# A minibinder against a Bilophila heme-binding protein

The binder covered a surface of the Bilophila heme-binding protein where a helix lay beside a β-strand and its flanking loops.

Target sequence: MNNAIPFRAVLDVLVRLESEAAGGAPVCVAIVNRTGKLAAFLSLDGTPERAGAIAQSKAYTAMRMELTTQAFHDRLVRENLSIADFCDPGFSTLPGGVPVFDETGRCIGGVGISGRKPQEDAELAERLVQKLMGKG

Starting binder, 66 residues: MPEVETYRDADGLHVIEIQIGNRPIIGLMLKPSVEEVEGKWFDLPLSGYVFRLHVRDGKVYVRVVN

Predicted structure:
């Protein structure tokens, strides 16, 4: 319940967002802690306003399901379920959400990216999380 | 110019809200406490600004440094 992404790790994601997103359409990032509370949000200049809510839903979904939002989508298709079956209007199956695990395998939060094509959002989110949970 | 507000939430966690123009507010949470970062400072580059976060006496101070 008090498992939160370390402050330094949250800063590392924010510091790297502009450089990791360089050369393409602008994006925003949302980071949620295990409680679902927003830990950080940053929208790069030019990112569509709607992307902010989408990024937050991706981060939240990834944290709640402990799956990438792509994997959650694939699960729904495989099991012939609807997102509504999970009874959470805050969920999104758009790729771009990635869960964050600590070194013991416990989920401590989620990261969501929005602003590009869903696959591109997912690739960026995975890079940011990989660097966030690397040896630091 | 960016507007910055810092405060503690109902659970006693530090919140830093940064408003740049009409963009959504950035919220940061410090967990499990500020003790790990007490007396340290960090620079956060955002949207052409550099925000310096300095933790002192359990409080977070933020200023634009460029």
């Amino acid at each position: 319940m008090n498992n939160a992404i370390p402050f330094r790790a949250v800063l590392d994601v924010l510091v790297r967002l502009e450089s990791e997103a360089a050369g393409g359409a602008p994006v925003c990032v949302a980071i949620v802690n295990r409680t679902g509370k927003l830990a950080a949000f940053l929208s790069l200049d030019g990112t569509p306003e709607r992307a902010g809510a989408i990024a937050q839903s991706k981060a939240y979904t990834a944290m709640r399901m402990e799956l990438t939002t792509q994997a959650f989508h694939d699960r729904l298709v495989r099991e012939n379920l609807s997102i509504a079956d999970f009874c959470d209007p805050g969920f999104s199956t758009l790729p771009g959400g990635v869960p964050v695990f600590d070194e013991t395998g416990r989920c401590i939060g989620g990261v969501g990216i929005s602003g590009r094509k869903p696959q591109e959002d997912a690739e960026l989110a995975e890079r940011l999380v990989q660097k966030l949970m690397g040896k630091g | 110019m960016p507007e910055v507000e810092t405060y503690r939430d109902a659970d006693g966690l530090h919140v830093i809200e940064i408003q740049i123009g009409n963009r959504p507010i950035i919220g940061l949470m410090l967990k499990p406490s500020v003790e790990e970062v007490e007396g340290k400072w960090f620079d956060l580059p955002l949207s052409g600004y550099v925000f310096r976060l300095h933790v002192r006496d359990g409080k977070v101070y933020v200023r634009v440094v460029n």

All structures and outcomes here were computed from models of the interface, not measured. Each step was compared with the parent, the best design up to that point. Residues belong to the binder unless identified as the target's.

## 1. p.Asp43Pro

My read on p.Asp43Pro was a predicted loss in affinity, so the parent stayed. Asp43, in strand 4, only grazed target Val15, yet the proline variant could not be placed reliably. Proline lacks a backbone NH and may have distorted the strand.

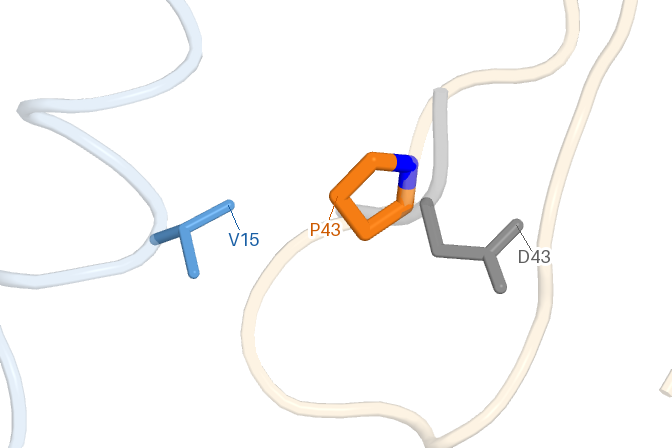
The p.Asp43Pro site near target Val15, with the old side chain gray, the new one orange and the target blue. In every panel, a dashed line is a polar contact in that particular model; some don't hold up in repeat predictions, and the text doesn't count them.

## 2. p.Leu28Val

Applied to the parent, p.Leu28Val yielded a tighter predicted binder and was kept. In strand 3, leucine had brushed target Leu11, Leu14, Ala39 and Ala40, whereas valine packed against target Leu42. Pro24 also reached target Asp45, and Met29 target Phe41, suggesting that the smaller, strand-favoring residue seated this segment better.

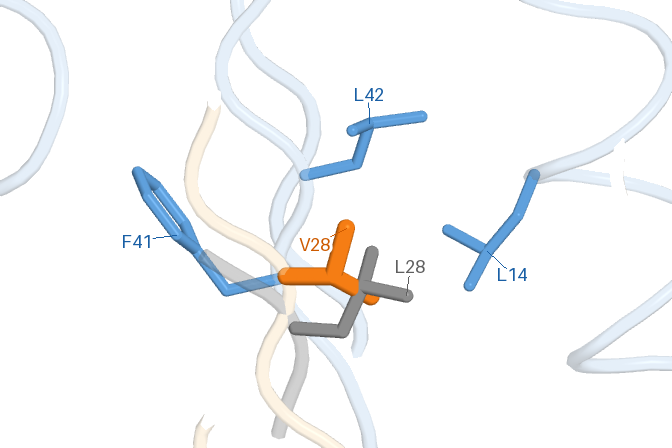
Target Leu14, Phe41 and Leu42 around p.Leu28Val, with the old binder overlaid on the new pose.

## 3. p.Lys31Arg

With p.Lys31Arg, the binder was expected to bind far better, and it became the parent. This loop position retained its backbone hydrogen bond with target Ala39, while arginine added packing against target Lys37 and Ala39 and a hydrogen bond to the target's Leu38 backbone. These additions apparently outweighed contacts lost elsewhere.

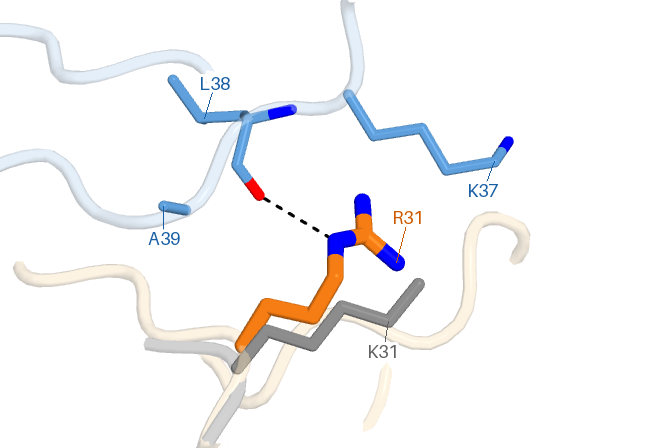
The p.Lys31Arg site with target Lys37, Leu38 and Ala39.

## 4. p.Leu46His

For p.Leu46His, the prediction was a large loss in affinity. Leu46, in strand 4, had rested on target Leu42; histidine instead met target Leu44 and Asp45 and hydrogen-bonded to the target's Ser43 backbone. The new contacts probably could not repay the lost hydrophobic packing, and leucine stayed.

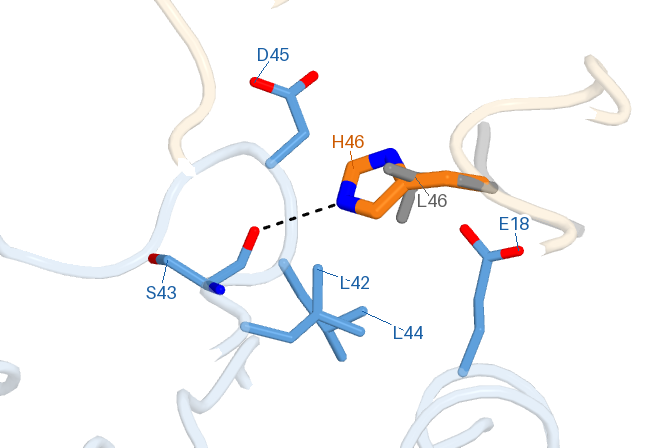
The p.Leu46His site with target Glu18 and Leu42 through Asp45.

## 5. p.Glu36Val

Introducing p.Glu36Val gave a looser modelled binder, which was set aside. The loop glutamate had touched target Pro6 and Phe7 and hydrogen-bonded to the latter's backbone. Valine, whose side chain cannot hydrogen-bond, kept only the packing on target Phe7, and neighboring Val37 lost its contact there.

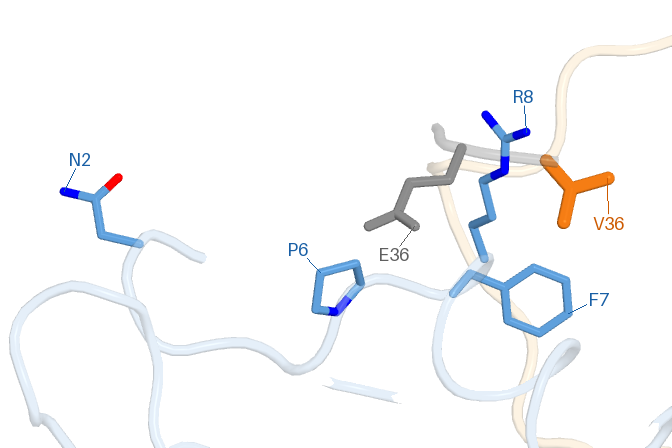
Target Pro6, Phe7 and Arg8 around p.Glu36Val.

## 6. p.Glu36Trp

Once p.Glu36Trp was made, the binder was predicted to bind better, and the substitution was carried forward. Tryptophan also gave up the hydrogen bond while staying against target Phe7. However, Leu30 now reached target Leu11 and Leu14, and Glu35 met target Phe7, perhaps compensating as Pro32 and Val37 left it.

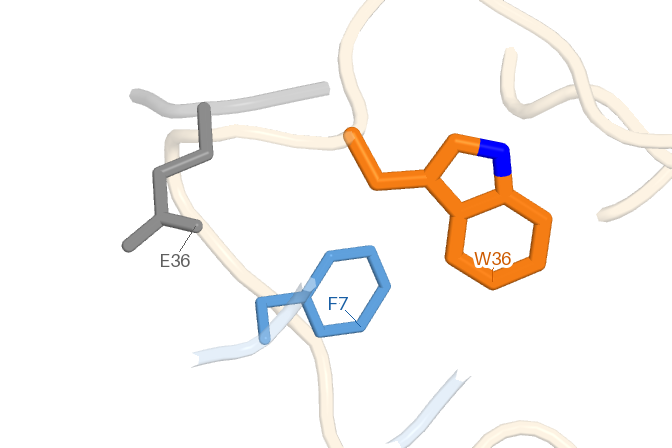
Target Phe7 beside p.Glu36Trp, with the old binder overlaid on the new pose.

## 7. p.Pro45Ser

I read p.Pro45Ser as making no real difference to predicted affinity, and proline remained. Its packing from strand 4 onto target Val15 gave way to serine's glancing contact with target Glu18. A new hydrogen bond between Ser47 and target Asp45 may have balanced the exchange.

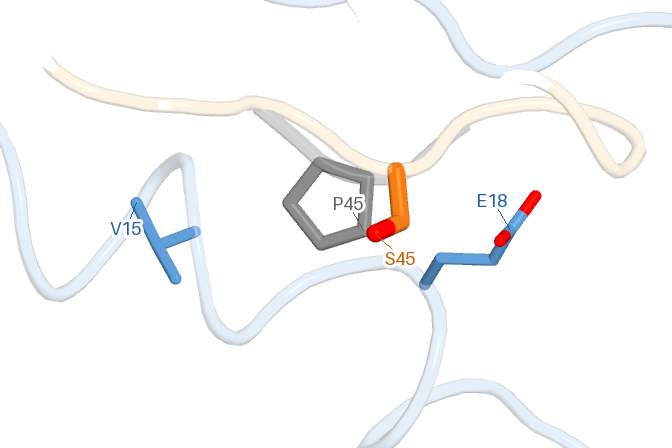
The p.Pro45Ser site with target Val15 and Glu18.

## 8. p.Arg31Ile, p.Glu35Leu, p.Leu46His and p.Ser47Lys

Together, p.Arg31Ile, p.Glu35Leu, p.Leu46His and p.Ser47Lys yielded a far looser predicted binder and were dropped. In the parent, these positions had contacted the target at Lys37 through Ala39, Phe7, Leu42 and Glu18, respectively. The variant had no dependable binding pose. His46 had already fared badly alone, but blame could not be apportioned here.

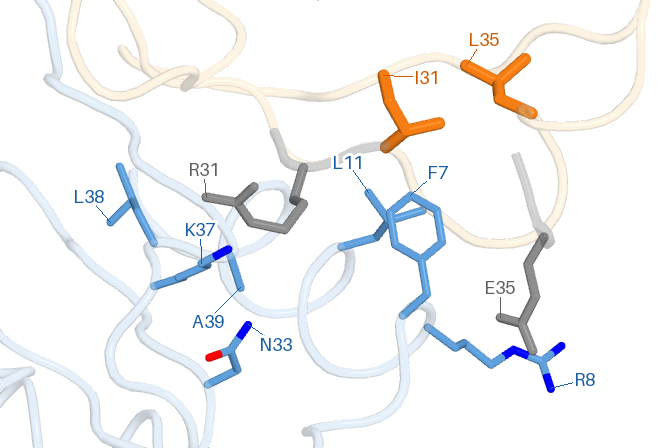
The p.Arg31Ile and p.Glu35Leu sites overlaid on the parent's pose, near target Phe7 and Lys37 through Ala39.

## 9. p.Met29Val

With p.Met29Val, the binder was expected to bind about equally well, so methionine stayed. Both residues lay against target Leu38 and Phe41 and paired strand 3 with the latter's backbone. Such main-chain bonding needs no particular side chain, which may explain the tolerance.

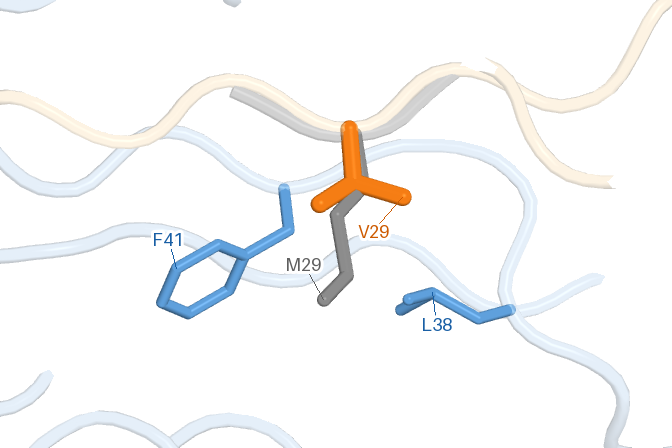
Target Leu38 and Phe41 beside p.Met29Val.

## 10. p.Leu44Gly

My read on p.Leu44Gly was a steep fall in computed affinity, leaving the parent unchanged. Leucine had packed against target Leu14, and with glycine no trustworthy pose emerged. Removing the side chain probably left a hydrophobic gap and made strand 4 more flexible.

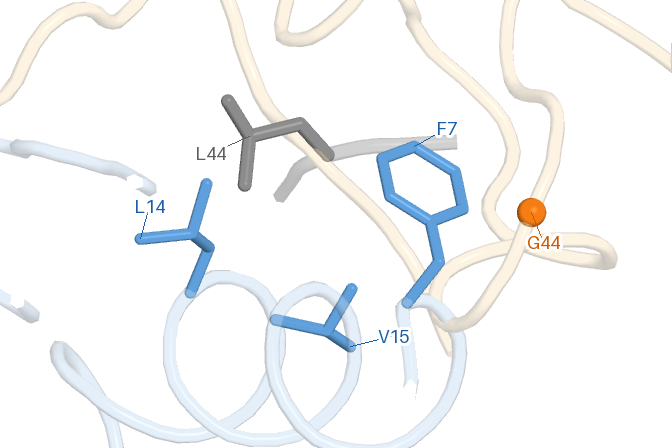
The p.Leu44Gly variant overlaid on the parent's pose, with target Phe7, Leu14 and Val15.

## 11. p.Arg31Trp

Applying p.Arg31Trp produced a much looser modelled binder, and arginine was retained. Tryptophan abandoned target Lys37 through Ala39, hydrogen bonds included, for target Phe7 and Leu11. The binder shifted, and Arg23 and Ile26 lost target Asp45. New salt bridges from Asp9 and Asp11 to target Lys37 evidently did not compensate.

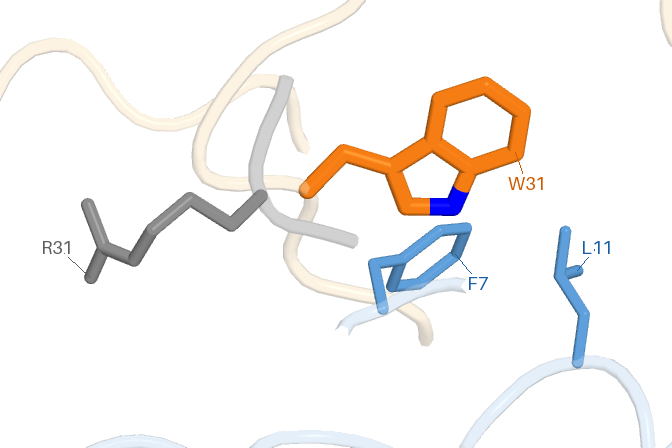
Target Phe7 and Leu11 beside p.Arg31Trp, with the old binder overlaid on the new pose.

## 12. p.Asp43Phe

When p.Asp43Phe was made, the binder was predicted to bind far worse, and aspartate stayed. As with proline, the complex could not be modelled with confidence. Aspartate's faint contact with target Val15 explained neither result; its role may have lain within the binder itself.

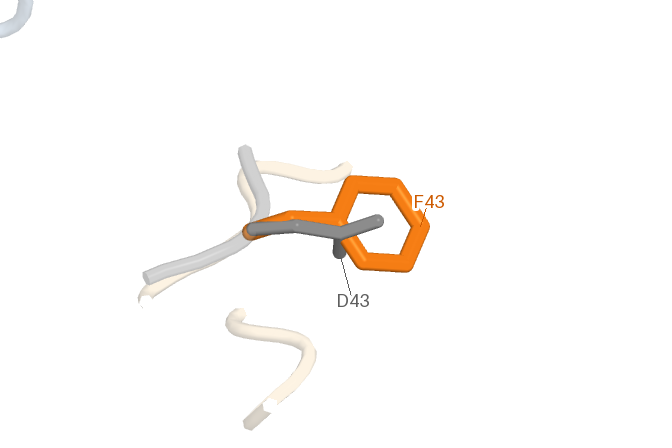
The p.Asp43Phe variant overlaid on the parent's pose, with no target residue near enough to draw.

## 13. p.Trp36Asp

For p.Trp36Asp, the models indicated a loss in affinity, so it was not kept. Aspartate still touched target Phe7, but Leu30 lost target Leu11 and Leu14. Like valine, aspartate may have been too short to supply either tryptophan's bulk or glutamate's hydrogen bond.

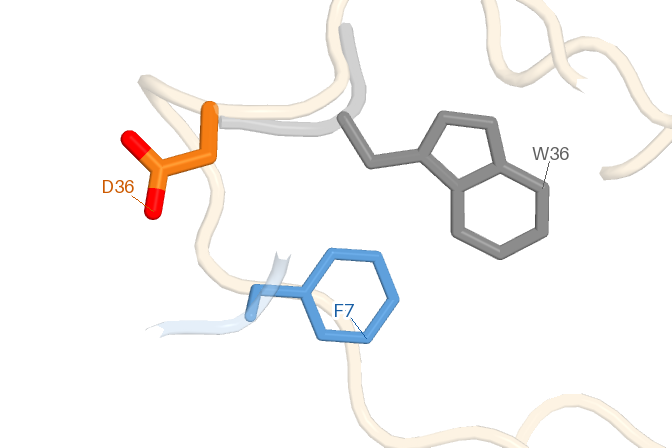
Target Phe7 beside p.Trp36Asp, with the old binder overlaid on the new pose.

## 14. p.Gly27Ile, p.Leu30Phe, p.Trp36Glu and p.Val55Phe

Combining p.Gly27Ile, p.Leu30Phe, p.Trp36Glu and p.Val55Phe yielded a tighter predicted binder, the new parent. In strand 3, Ile27 kept glycine's backbone bond with target Ser43 and added packing on target Phe41. Phe30 covered target Phe7, Leu11 and Leu14 as leucine had, though not target Ala40.

Glu36 regained its hydrogen bond to the backbone of target Phe7, and Phe55 reached that residue from strand 5, where valine had made no steady contact. Fuller hydrophobic burial plausibly helped, but no single substitution could be credited.

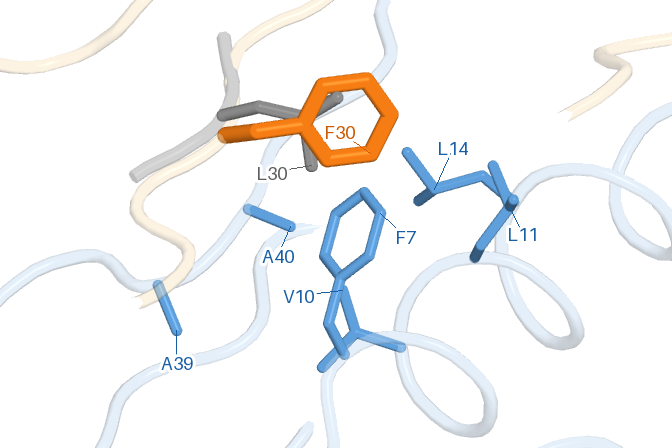
The p.Leu30Phe site among target Phe7, Val10, Leu11, Leu14, Ala39 and Ala40.

## 15. p.Val37Phe

With p.Val37Phe, the binder was expected to bind much worse, and valine stayed. Both loop residues touched target Phe7, but phenylalanine displaced the binder: Pro24 lost target Asp45 and Gly46, and Phe30 lost target Leu11. Another ring probably overcrowded the site.

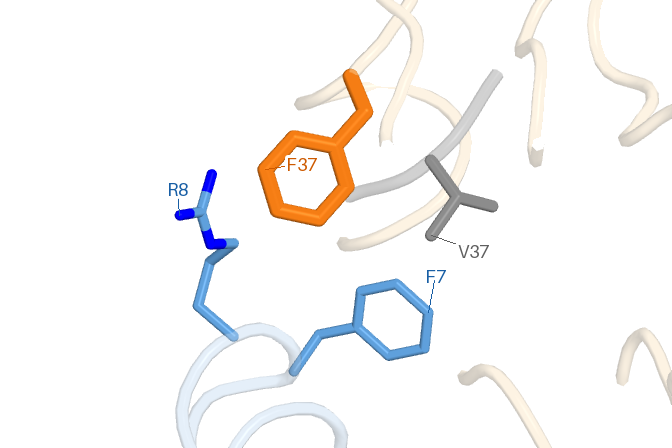
Target Phe7 and Arg8 beside p.Val37Phe.

## 16. p.Ile26Pro, p.Ile27Val, p.Phe30Leu and p.Ser47Gly

I read p.Ile26Pro, p.Ile27Val, p.Phe30Leu and p.Ser47Gly together as a predicted loss in affinity, and none was kept. Position 26 lost target Asp45 and only skimmed target Ser43, position 27 lost target Phe41, and position 30 lost target Leu11 and Leu14. Gly47 held target Glu18 through its backbone alone. Each smaller residue surrendered something, although their separate costs were unresolved.

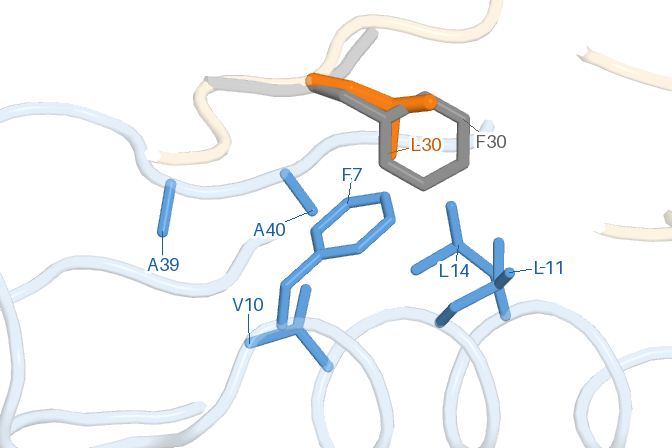
The p.Phe30Leu site among target Phe7, Val10, Leu11, Leu14, Ala39 and Ala40.

## What the target wanted

The best design came from step 14 and was predicted to bind far better than the start. It carried p.Gly27Ile, p.Leu28Val, p.Leu30Phe, p.Lys31Arg and p.Val55Phe.

Final binder: MPEVETYRDADGLHVIEIQIGNRPIIIVMFRPSVEEVEGKWFDLPLSGYVFRLHFRDGKVYVRVVN

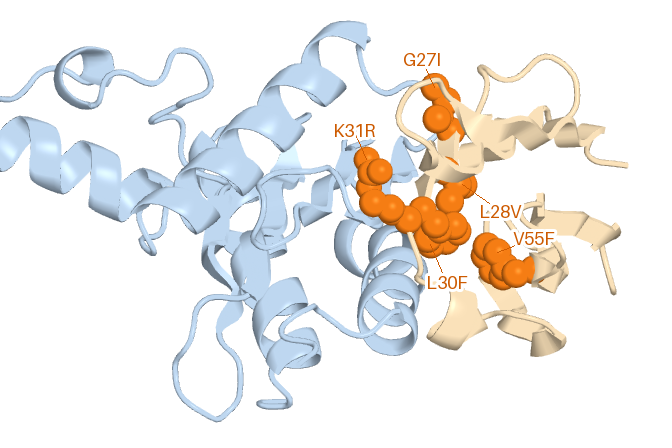
The whole final complex, with the target pale blue, the binder pale orange and side chains differing from the start as orange spheres.

Along the target's strand, the predictions favored backbone pairing from binder positions 27, 29 and 31 to target Ser43, Phe41 and Ala39. They preferred compact valine at 28, hydrogen-bonding arginine at 31 and leucine at 46, while accepting methionine or valine at 29.

Over target Phe7, Leu11 and Leu14 in the helix, they favored hydrophobic cover, to which Phe30, Phe42 and Phe55 contributed. Position 36 did best with a long side chain, glutamate or tryptophan. Polar contacts completed the interface, from Arg23 to target Asp45 and from Ser47 to target Glu18.

The predictions argued against bulky aromatics at 31 or 37, short side chains at 36, proline or phenylalanine at 43, glycine at 44 and histidine at 46.